Swapping side chains in a minibinder against a Streptomyces DUF35 protein

The target is a DUF35 domain-containing protein from Streptomyces: MLGTARDEQPGDILLFQRCHWCGTAMYQRLLCPVCQGSDLRTESSTGSGIVRHSTVIHRNTPAARNVSLIEMTEGFTVRGRVMGSPAAIHSGDRVQLSTAQDPVRRQPVFQLVDGPYGGWG

The starting minibinder is: SSFRPLSEERFSMALELADLMEDVPGGEKYVRQIEDALAAEPPDFEEIKDIARRFLEEHPSDDPELIAAVKELLAL

Folding the sequences together gives this model.
Amino acid sequence: MLGTARDEQPGDILLFQRCHWCGTAMYQRLLCPVCQGSDLRTESSTGSGIVRHSTVIHRNTPAARNVSLIEMTEGFTVRGRVMGSPAAIHSGDRVQLSTAQDPVRRQPVFQLVDGPYGGWG
Amino acid sequence: SSFRPLSEERFSMALELADLMEDVPGGEKYVRQIEDALAAEPPDFEEIKDIARRFLEEHPSDDPELIAAVKELLAL
Repeated sequence: MLGTARDEQPGDILLFQRCHWCGTAMYQRLLCPVCQGSDLRTESSTGSGIVRHSTVIHRNTPAARNVSLIEMTEGFTVRGRVMGSPAAIHSGDRVQLSTAQDPVRRQPVFQLVDGPYGGWG
Repeated sequence: SSFRPLSEERFSMALELADLMEDVPGGEKYVRQIEDALAAEPPDFEEIKDIARRFLEEHPSDDPELIAAVKELLAL
């Protein structure tokens, strides 16, 4: 019972769009980038993805932070933050959505899964 | 040979520019365009440079950090 409630991020569902005509998945777009169709269906993401690229921006300042490009299993790409040390985040790492929109940057936040530290499976 | 590959530096600078643009009123459309260019196979960095030029032309700024970021990207 409580495990189900603790595994779910309250109010934090990453919504994306899928084109009815060609099936392309997209994020925060009004038209399908492949076929230019406007018949888009809103779907909920599983939150699973792979780091496509990860870097530190604003390097050498107090505002330095991770920004990553994540390829979601549904086939769309999002720009977000991966929690943890930037040195531990590499292209190809598996991630799981932690928060769909953080309160400061309003960007998705992800956690590494199957990383060097266990407990995530 | 360089210590950091040019493609890595281009990605980092493009993502930094997108972060800065997101705080500019009207900048979100350019952020979406940069994201699409980065997601292309291969990433379209010439398009990203074009986006950065158009952004600065349409959004003149006194913010030295933003101006420096655009100029740095264009030099890569």

All structures and effects described here come from computation, and none has been measured in the laboratory.

The first mutant combines Glu16 to His, in the binder's first helix, with Arg32 to Gln, in its second. Glu16 rests against target Ile57 and His58 and hydrogen-bonds to the His58 backbone, while Arg32 hydrogen-bonds to target Gln28 and Arg29 despite the nearby positive charges of Arg29 and Arg79. The binder bearing both swaps is predicted to engage the target less tightly than the starting design, which remains the running best. His16 keeps only Ile57, Gln32 bonds only to the Gln28 backbone, and binder Glu35 loses its salt bridge to Arg29. These losses may outweigh any relief of repulsion, though neither swap can be blamed individually.

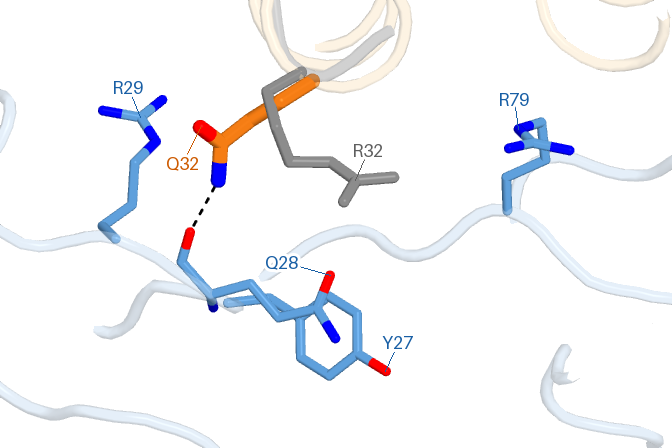
The binder's Arg32 to Gln swap near target Tyr27, Gln28, Arg29 and Arg79, with the old side chain gray, the new one orange and target residues blue. Throughout, dashed lines are the polar contacts of just the one model drawn; only those that persist from model to model count as bonds in the text.

Leu20 to Gln changes a first-helix residue that lies against target His58. Of the running best and this mutant, the better predicted binder is the running best. Gln20 still touches His58, so the contacts offer little explanation; perhaps leucine simply makes the better nonpolar partner.

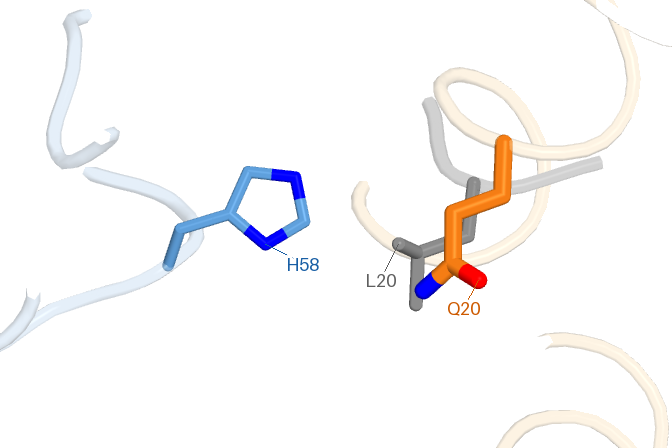
Binder Leu20 to Gln, beside target His58.

Asp19 to Thr alters a busy first-helix position, where the aspartate touches target Ile57, hydrogen-bonds to His58 and forms salt bridges with Arg65 and Arg105. Engineered into the running best, the swap greatly loosens predicted binding. Thr19 sits against Ile57 and Val67 but makes none of the polar contacts. The likely trouble is that a neutral side chain leaves these arginines without their counter-charge.

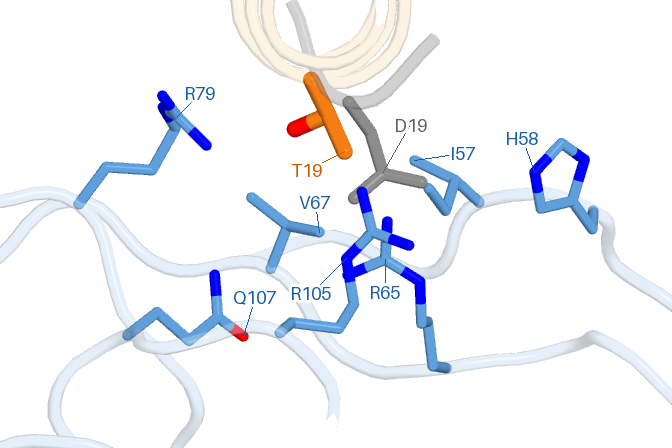
Binder Asp19 to Thr, among target Ile57, His58, Arg65, Val67, Arg79, Arg105 and Gln107.

The next mutant pairs Ala14 to Ser, in the first helix, with Gly27 to Ala, in the loop that follows. Neither original residue has a lasting contact with the target. From what the model says, the pair likely enhances binding, and both swaps are carried forward in the new running best. The new residues stay clear of the target too, but binder Ser12 moves its hydrogen bond from target Thr55 to His53, Leu15 picks up His53 and Ser68, and Glu16 lets go of His58. The helix may be seated a little differently, although the contacts do not reveal why, or which swap matters.

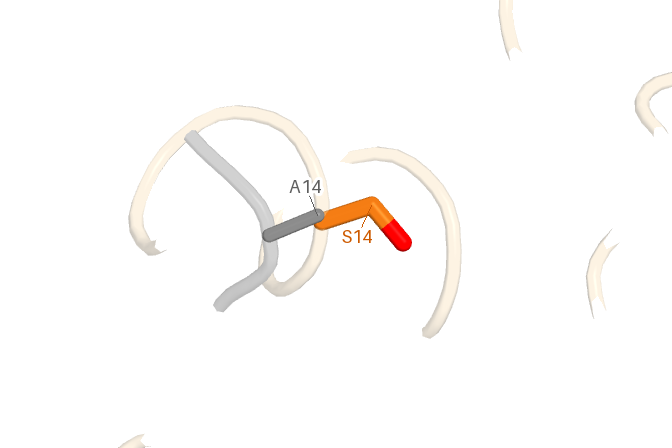
Binder Ala14 to Ser, with no target residue near enough to be drawn.

Leu15 to Tyr enlarges a first-helix side chain nestled among target His53, Thr55, Val67, Ser68, Leu69 and Arg79. The binder bearing Tyr15 is expected to engage the target less tightly than the running best does. The tyrosine hydrogen-bonds to His53 but gives up Ser68 and Leu69, and binder Phe11 also comes off Leu69. A long, flat ring probably fits this patch less well than branched leucine.

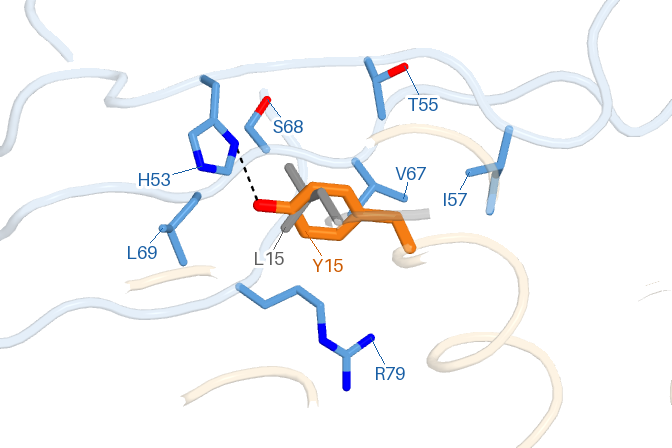
Binder Leu15 to Tyr, against target His53, Thr55, Ile57, Val67, Ser68, Leu69 and Arg79.

Glu22 to Arg reverses the charge of a first-helix residue that forms a salt bridge with target Arg79. Between this mutant and the running best, the prediction favors the running best by a wide margin. Arg22 ends up close to target Arg65 and Arg105, and binder Asp19 loses its hold on Arg105. The swap seems to cost twice, replacing an attraction with repulsion and disturbing a neighboring ion pair.

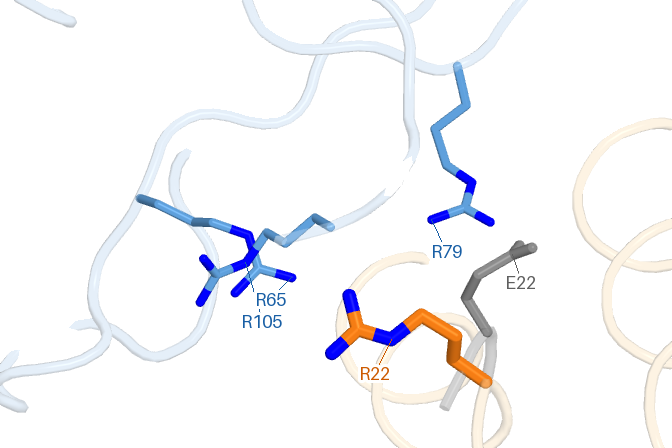
Binder Glu22 to Arg, facing target Arg65, Arg79 and Arg105.

In the second helix, Glu35 to Trp replaces an acid that bridges target Arg29 and Arg79. Built into the running best, it sharply loosens binding in the model. Trp35 finds target Leu69, Val78 and Arg79, but the salt bridges are gone and binder Leu15 slips off His53 and Thr55. The new nonpolar contact apparently cannot pay for the lost charge and disturbed packing.

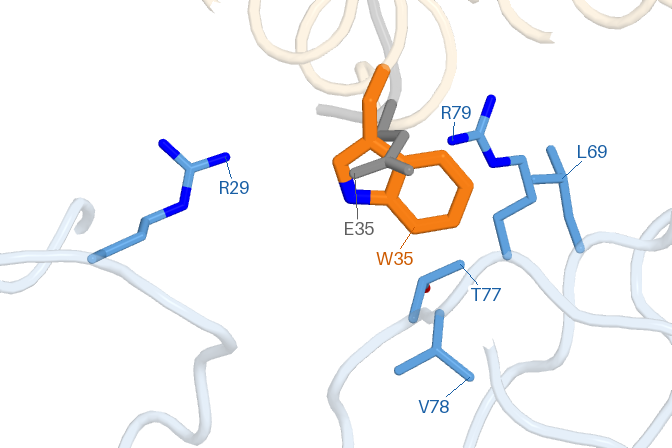
Binder Glu35 to Trp, near target Arg29, Leu69, Thr77, Val78 and Arg79.

Glu16 to Asp comes together with Asp19 to Thr. In the running best, Glu16 touches target Ile57, while Asp19 contacts Ile57 and Val67, hydrogen-bonds to Gln107 and pairs with Arg65, Arg79 and Arg105. The model says this combination likely diminishes binding severely. It cannot place the binder with confidence, so there are no new contacts to interpret. Thr19 alone was already very costly and could account for this, leaving the effect of Asp16 unknown.

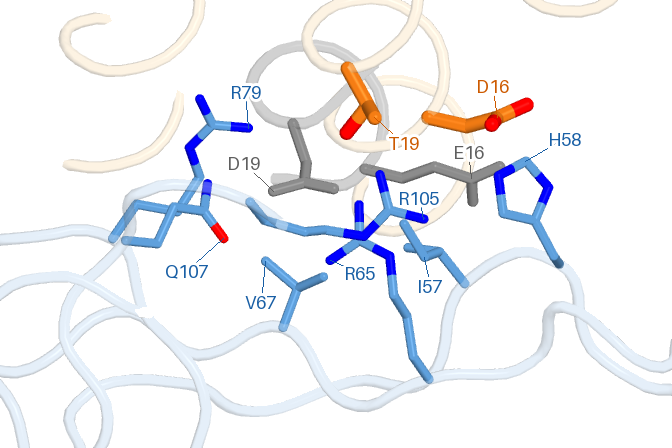
Binder Asp19 to Thr and Glu16 to Asp, near target Ile57, His58, Arg65, Val67, Arg79, Arg105 and Gln107.

Another first-helix mutant joins Phe11 to Tyr with Ala18 to Gln. Phe11 leans on target His53 and Leu69, and Ala18 only grazes Arg79. With both swaps, the binder is predicted to engage the target far less tightly than the running best. Tyr11 keeps the same partners and Gln18 hydrogen-bonds to Arg79, yet binder Ser12 and Leu15 both lose His53. Extra bulk at either position may nudge the helix out of place, but the two cannot be separated here.

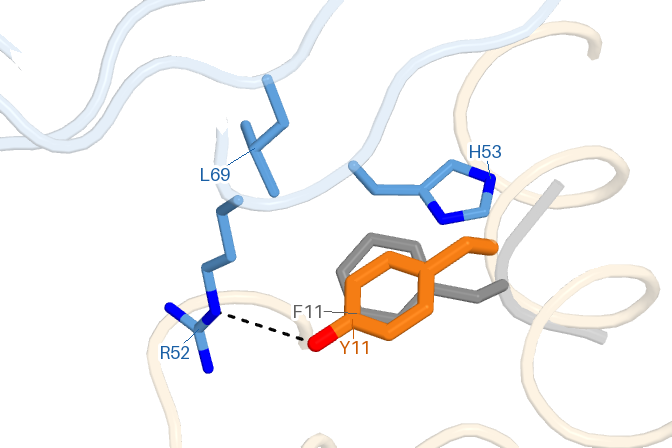
Binder Phe11 to Tyr, beside target Arg52, His53 and Leu69.

Ala18 to Lys changes only that small residue at the edge of target Arg79. Of the two designs, the running best is by far the better predicted binder. The mutant settles into no reliable arrangement on the target. Presumably a long, positive side chain both crowds and repels Arg79, which the binder's acids otherwise engage.

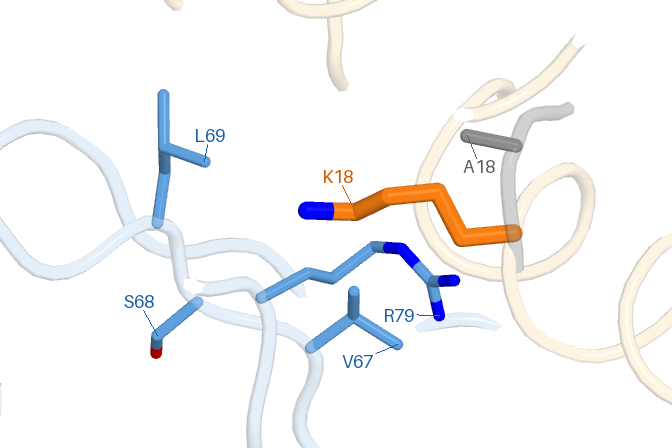
Binder Ala18 to Lys, laid onto the earlier design's pose near target Val67, Ser68, Leu69 and Arg79.

Phe11 to Trp enlarges the ring lying on target His53 and Leu69, and the accompanying Glu41 to Asp shortens a loop residue that just brushes Arg52. Introduced into the running best, the pair loosens predicted binding. Both new residues keep their predecessors' contacts, while binder Leu15 loses Ser68 and Asp19 loses Gln107. The larger ring might shift the helix, but the contacts give no firm explanation.

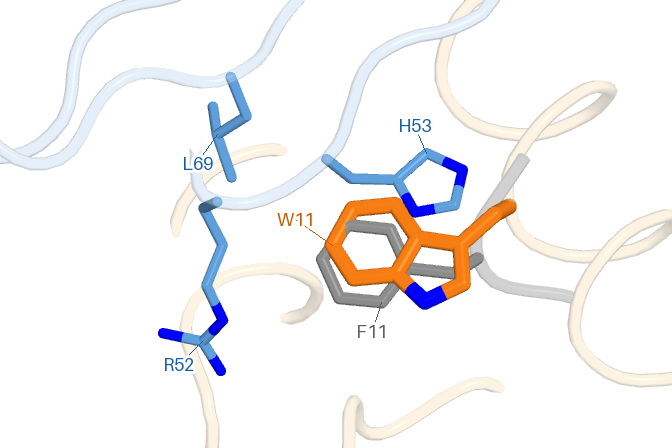
Binder Phe11 to Trp, beside target Arg52, His53 and Leu69.

Asp19 to Glu adds a methylene to the acid that sits on target Ile57 and Val67 and reaches Arg65, Arg79, Arg105 and Gln107. According to the model, this likely enhances binding, and the mutant becomes the running best. Glu19 retains the salt bridges and the bond to Gln107, and now also rests against Arg65. Along the helix, binder Phe11 gains target Arg52, the Ser12 backbone bonds to His53, and Glu16 trades Ile57 for a hydrogen bond to Thr55. Taken with the threonine result, this suggests that the position needs a negative charge, and that extra reach lets the helix sit more comfortably.

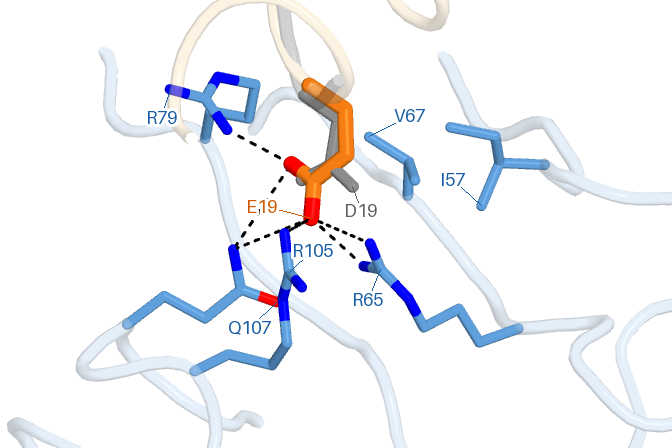
Binder Asp19 to Glu, among target Ile57, Arg65, Val67, Arg79, Arg105 and Gln107.

Leu20 to Thr is paired with Asp23 to Ser toward the end of the first helix. Leu20 now lies on target Ile57, and Asp23 forms a salt bridge with Arg105. The binder bearing these swaps is computed to engage the target less tightly than the running best does. Neither replacement keeps a steady contact, so the loss of packing, of charge, or of both could be responsible.

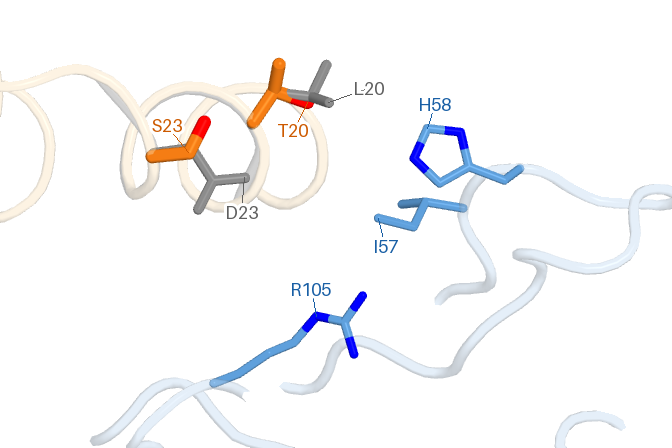
Binder Leu20 to Thr and Asp23 to Ser, near target Ile57, His58 and Arg105.

Asp23 to Ala and Glu35 to Pro together replace the acid paired with target Arg105 and the one spanning Arg29 and Arg79. Of this mutant and the running best, the latter is much the better binder in the prediction. Ala23 falls out of contact, and Pro35 touches target Leu69 and Thr77 but pairs with neither arginine. Proline may also distort the second helix, though the lost charge at 35 is a simpler explanation that fits the tryptophan mutant too. The share due to Ala23 is unclear.

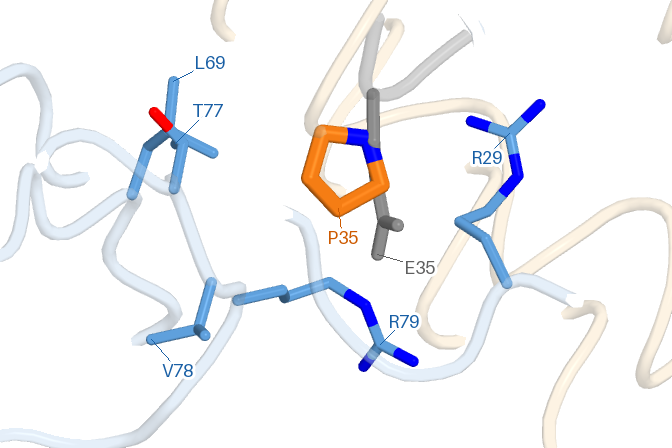
Binder Glu35 to Pro, near target Arg29, Leu69, Thr77, Val78 and Arg79.

Glu16 to Phe is tried with Ala18 to Glu. Glu16 hydrogen-bonds to target Thr55, and Ala18 still only skims Arg79. Placed in the running best, the two swaps greatly loosen modelled binding. Phe16 lies on Ile57 and His58, and Glu18 makes a salt bridge with Arg79, but binder Phe11 loses Arg52, Leu15 loses Ser68 and the Ser12 backbone releases His53. Neutral, positive and negative replacements at 18 have all appeared in much weaker predicted binders, which hints at a lack of room, although Phe16 may contribute here.

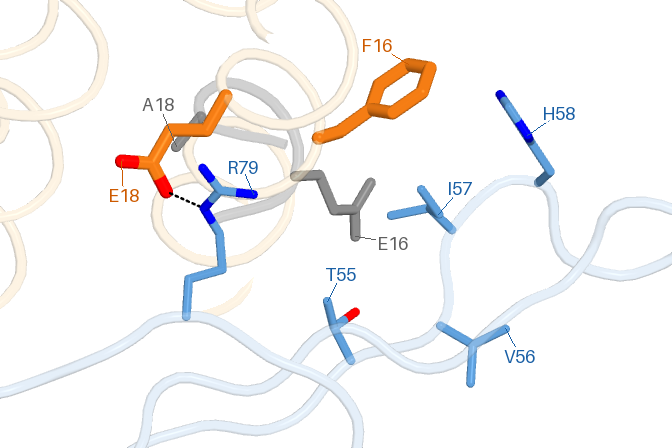
Binder Glu16 to Phe and Ala18 to Glu, near target Thr55, Val56, Ile57, His58 and Arg79.

Arg32 to Asp reverses the charge of the residue that hydrogen-bonds to target Gln28 and Arg29, while Pro43 to Trp changes a loop residue on the fringe of Arg52. From what the model says, the pair likely has little effect on binding, and the running best is kept. Asp32 gains a salt bridge with Arg29 but drops the bond to Gln28, and Trp43 makes no lasting contact. The gain and loss may cancel, or one swap may mask the other.

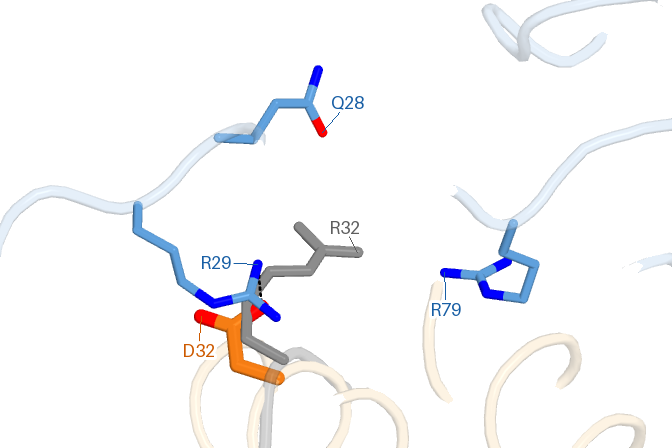
Binder Arg32 to Asp, near target Gln28, Arg29 and Arg79.

The best design overall carries Ala14 to Ser, Gly27 to Ala and Asp19 to Glu. It is predicted to bind far better than the start, with a confidently modelled interface, and its sequence is: SSFRPLSEERFSMSLELAELMEDVPGAEKYVRQIEDALAAEPPDFEEIKDIARRFLEEHPSDDPELIAAVKELLAL

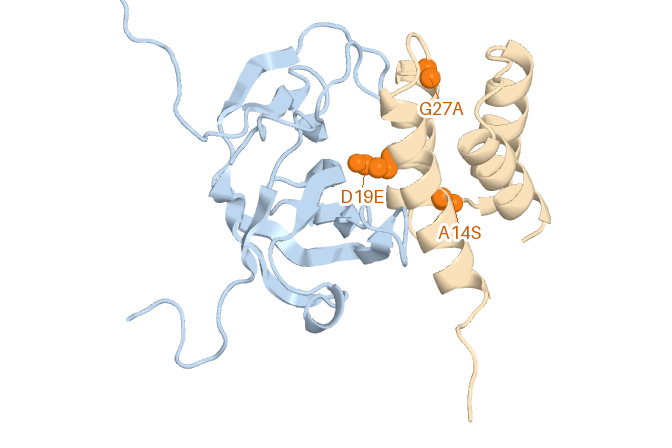
The whole final complex, with the target pale blue, the binder pale orange and the side chains that differ from the start as orange spheres.

Against this arginine-rich surface, the predictions favor well-placed acids around a compact nonpolar patch. Binder position 19 prefers glutamate, which reaches target Arg65, Arg79 and Arg105, while Glu22 and Glu35 should stay acidic for Arg79 and, in the latter case, Arg29. Asp23, Asp36 and Glu41 add pairings with Arg105, Arg29 and Arg52, though none was tested alone. The nonpolar patch is best served by Leu15 on target Val67 and Leu69, with Leu20 on Ile57 and probably Phe11 on His53 and Leu69. Binder Ser12 and Glu16 supply hydrogen bonds to His53 and Thr55, position 18 seems best left as alanine, and Ser14 and Ala27 are worth keeping as a pair.

The predictions argue against positive charge at 18 or 22, neutral residues at 19 or 35, and larger rings at 15 and perhaps 11. A new hydrogen bond or salt bridge is not enough to recommend a swap, particularly when the first helix loses its existing contacts with the target's strands.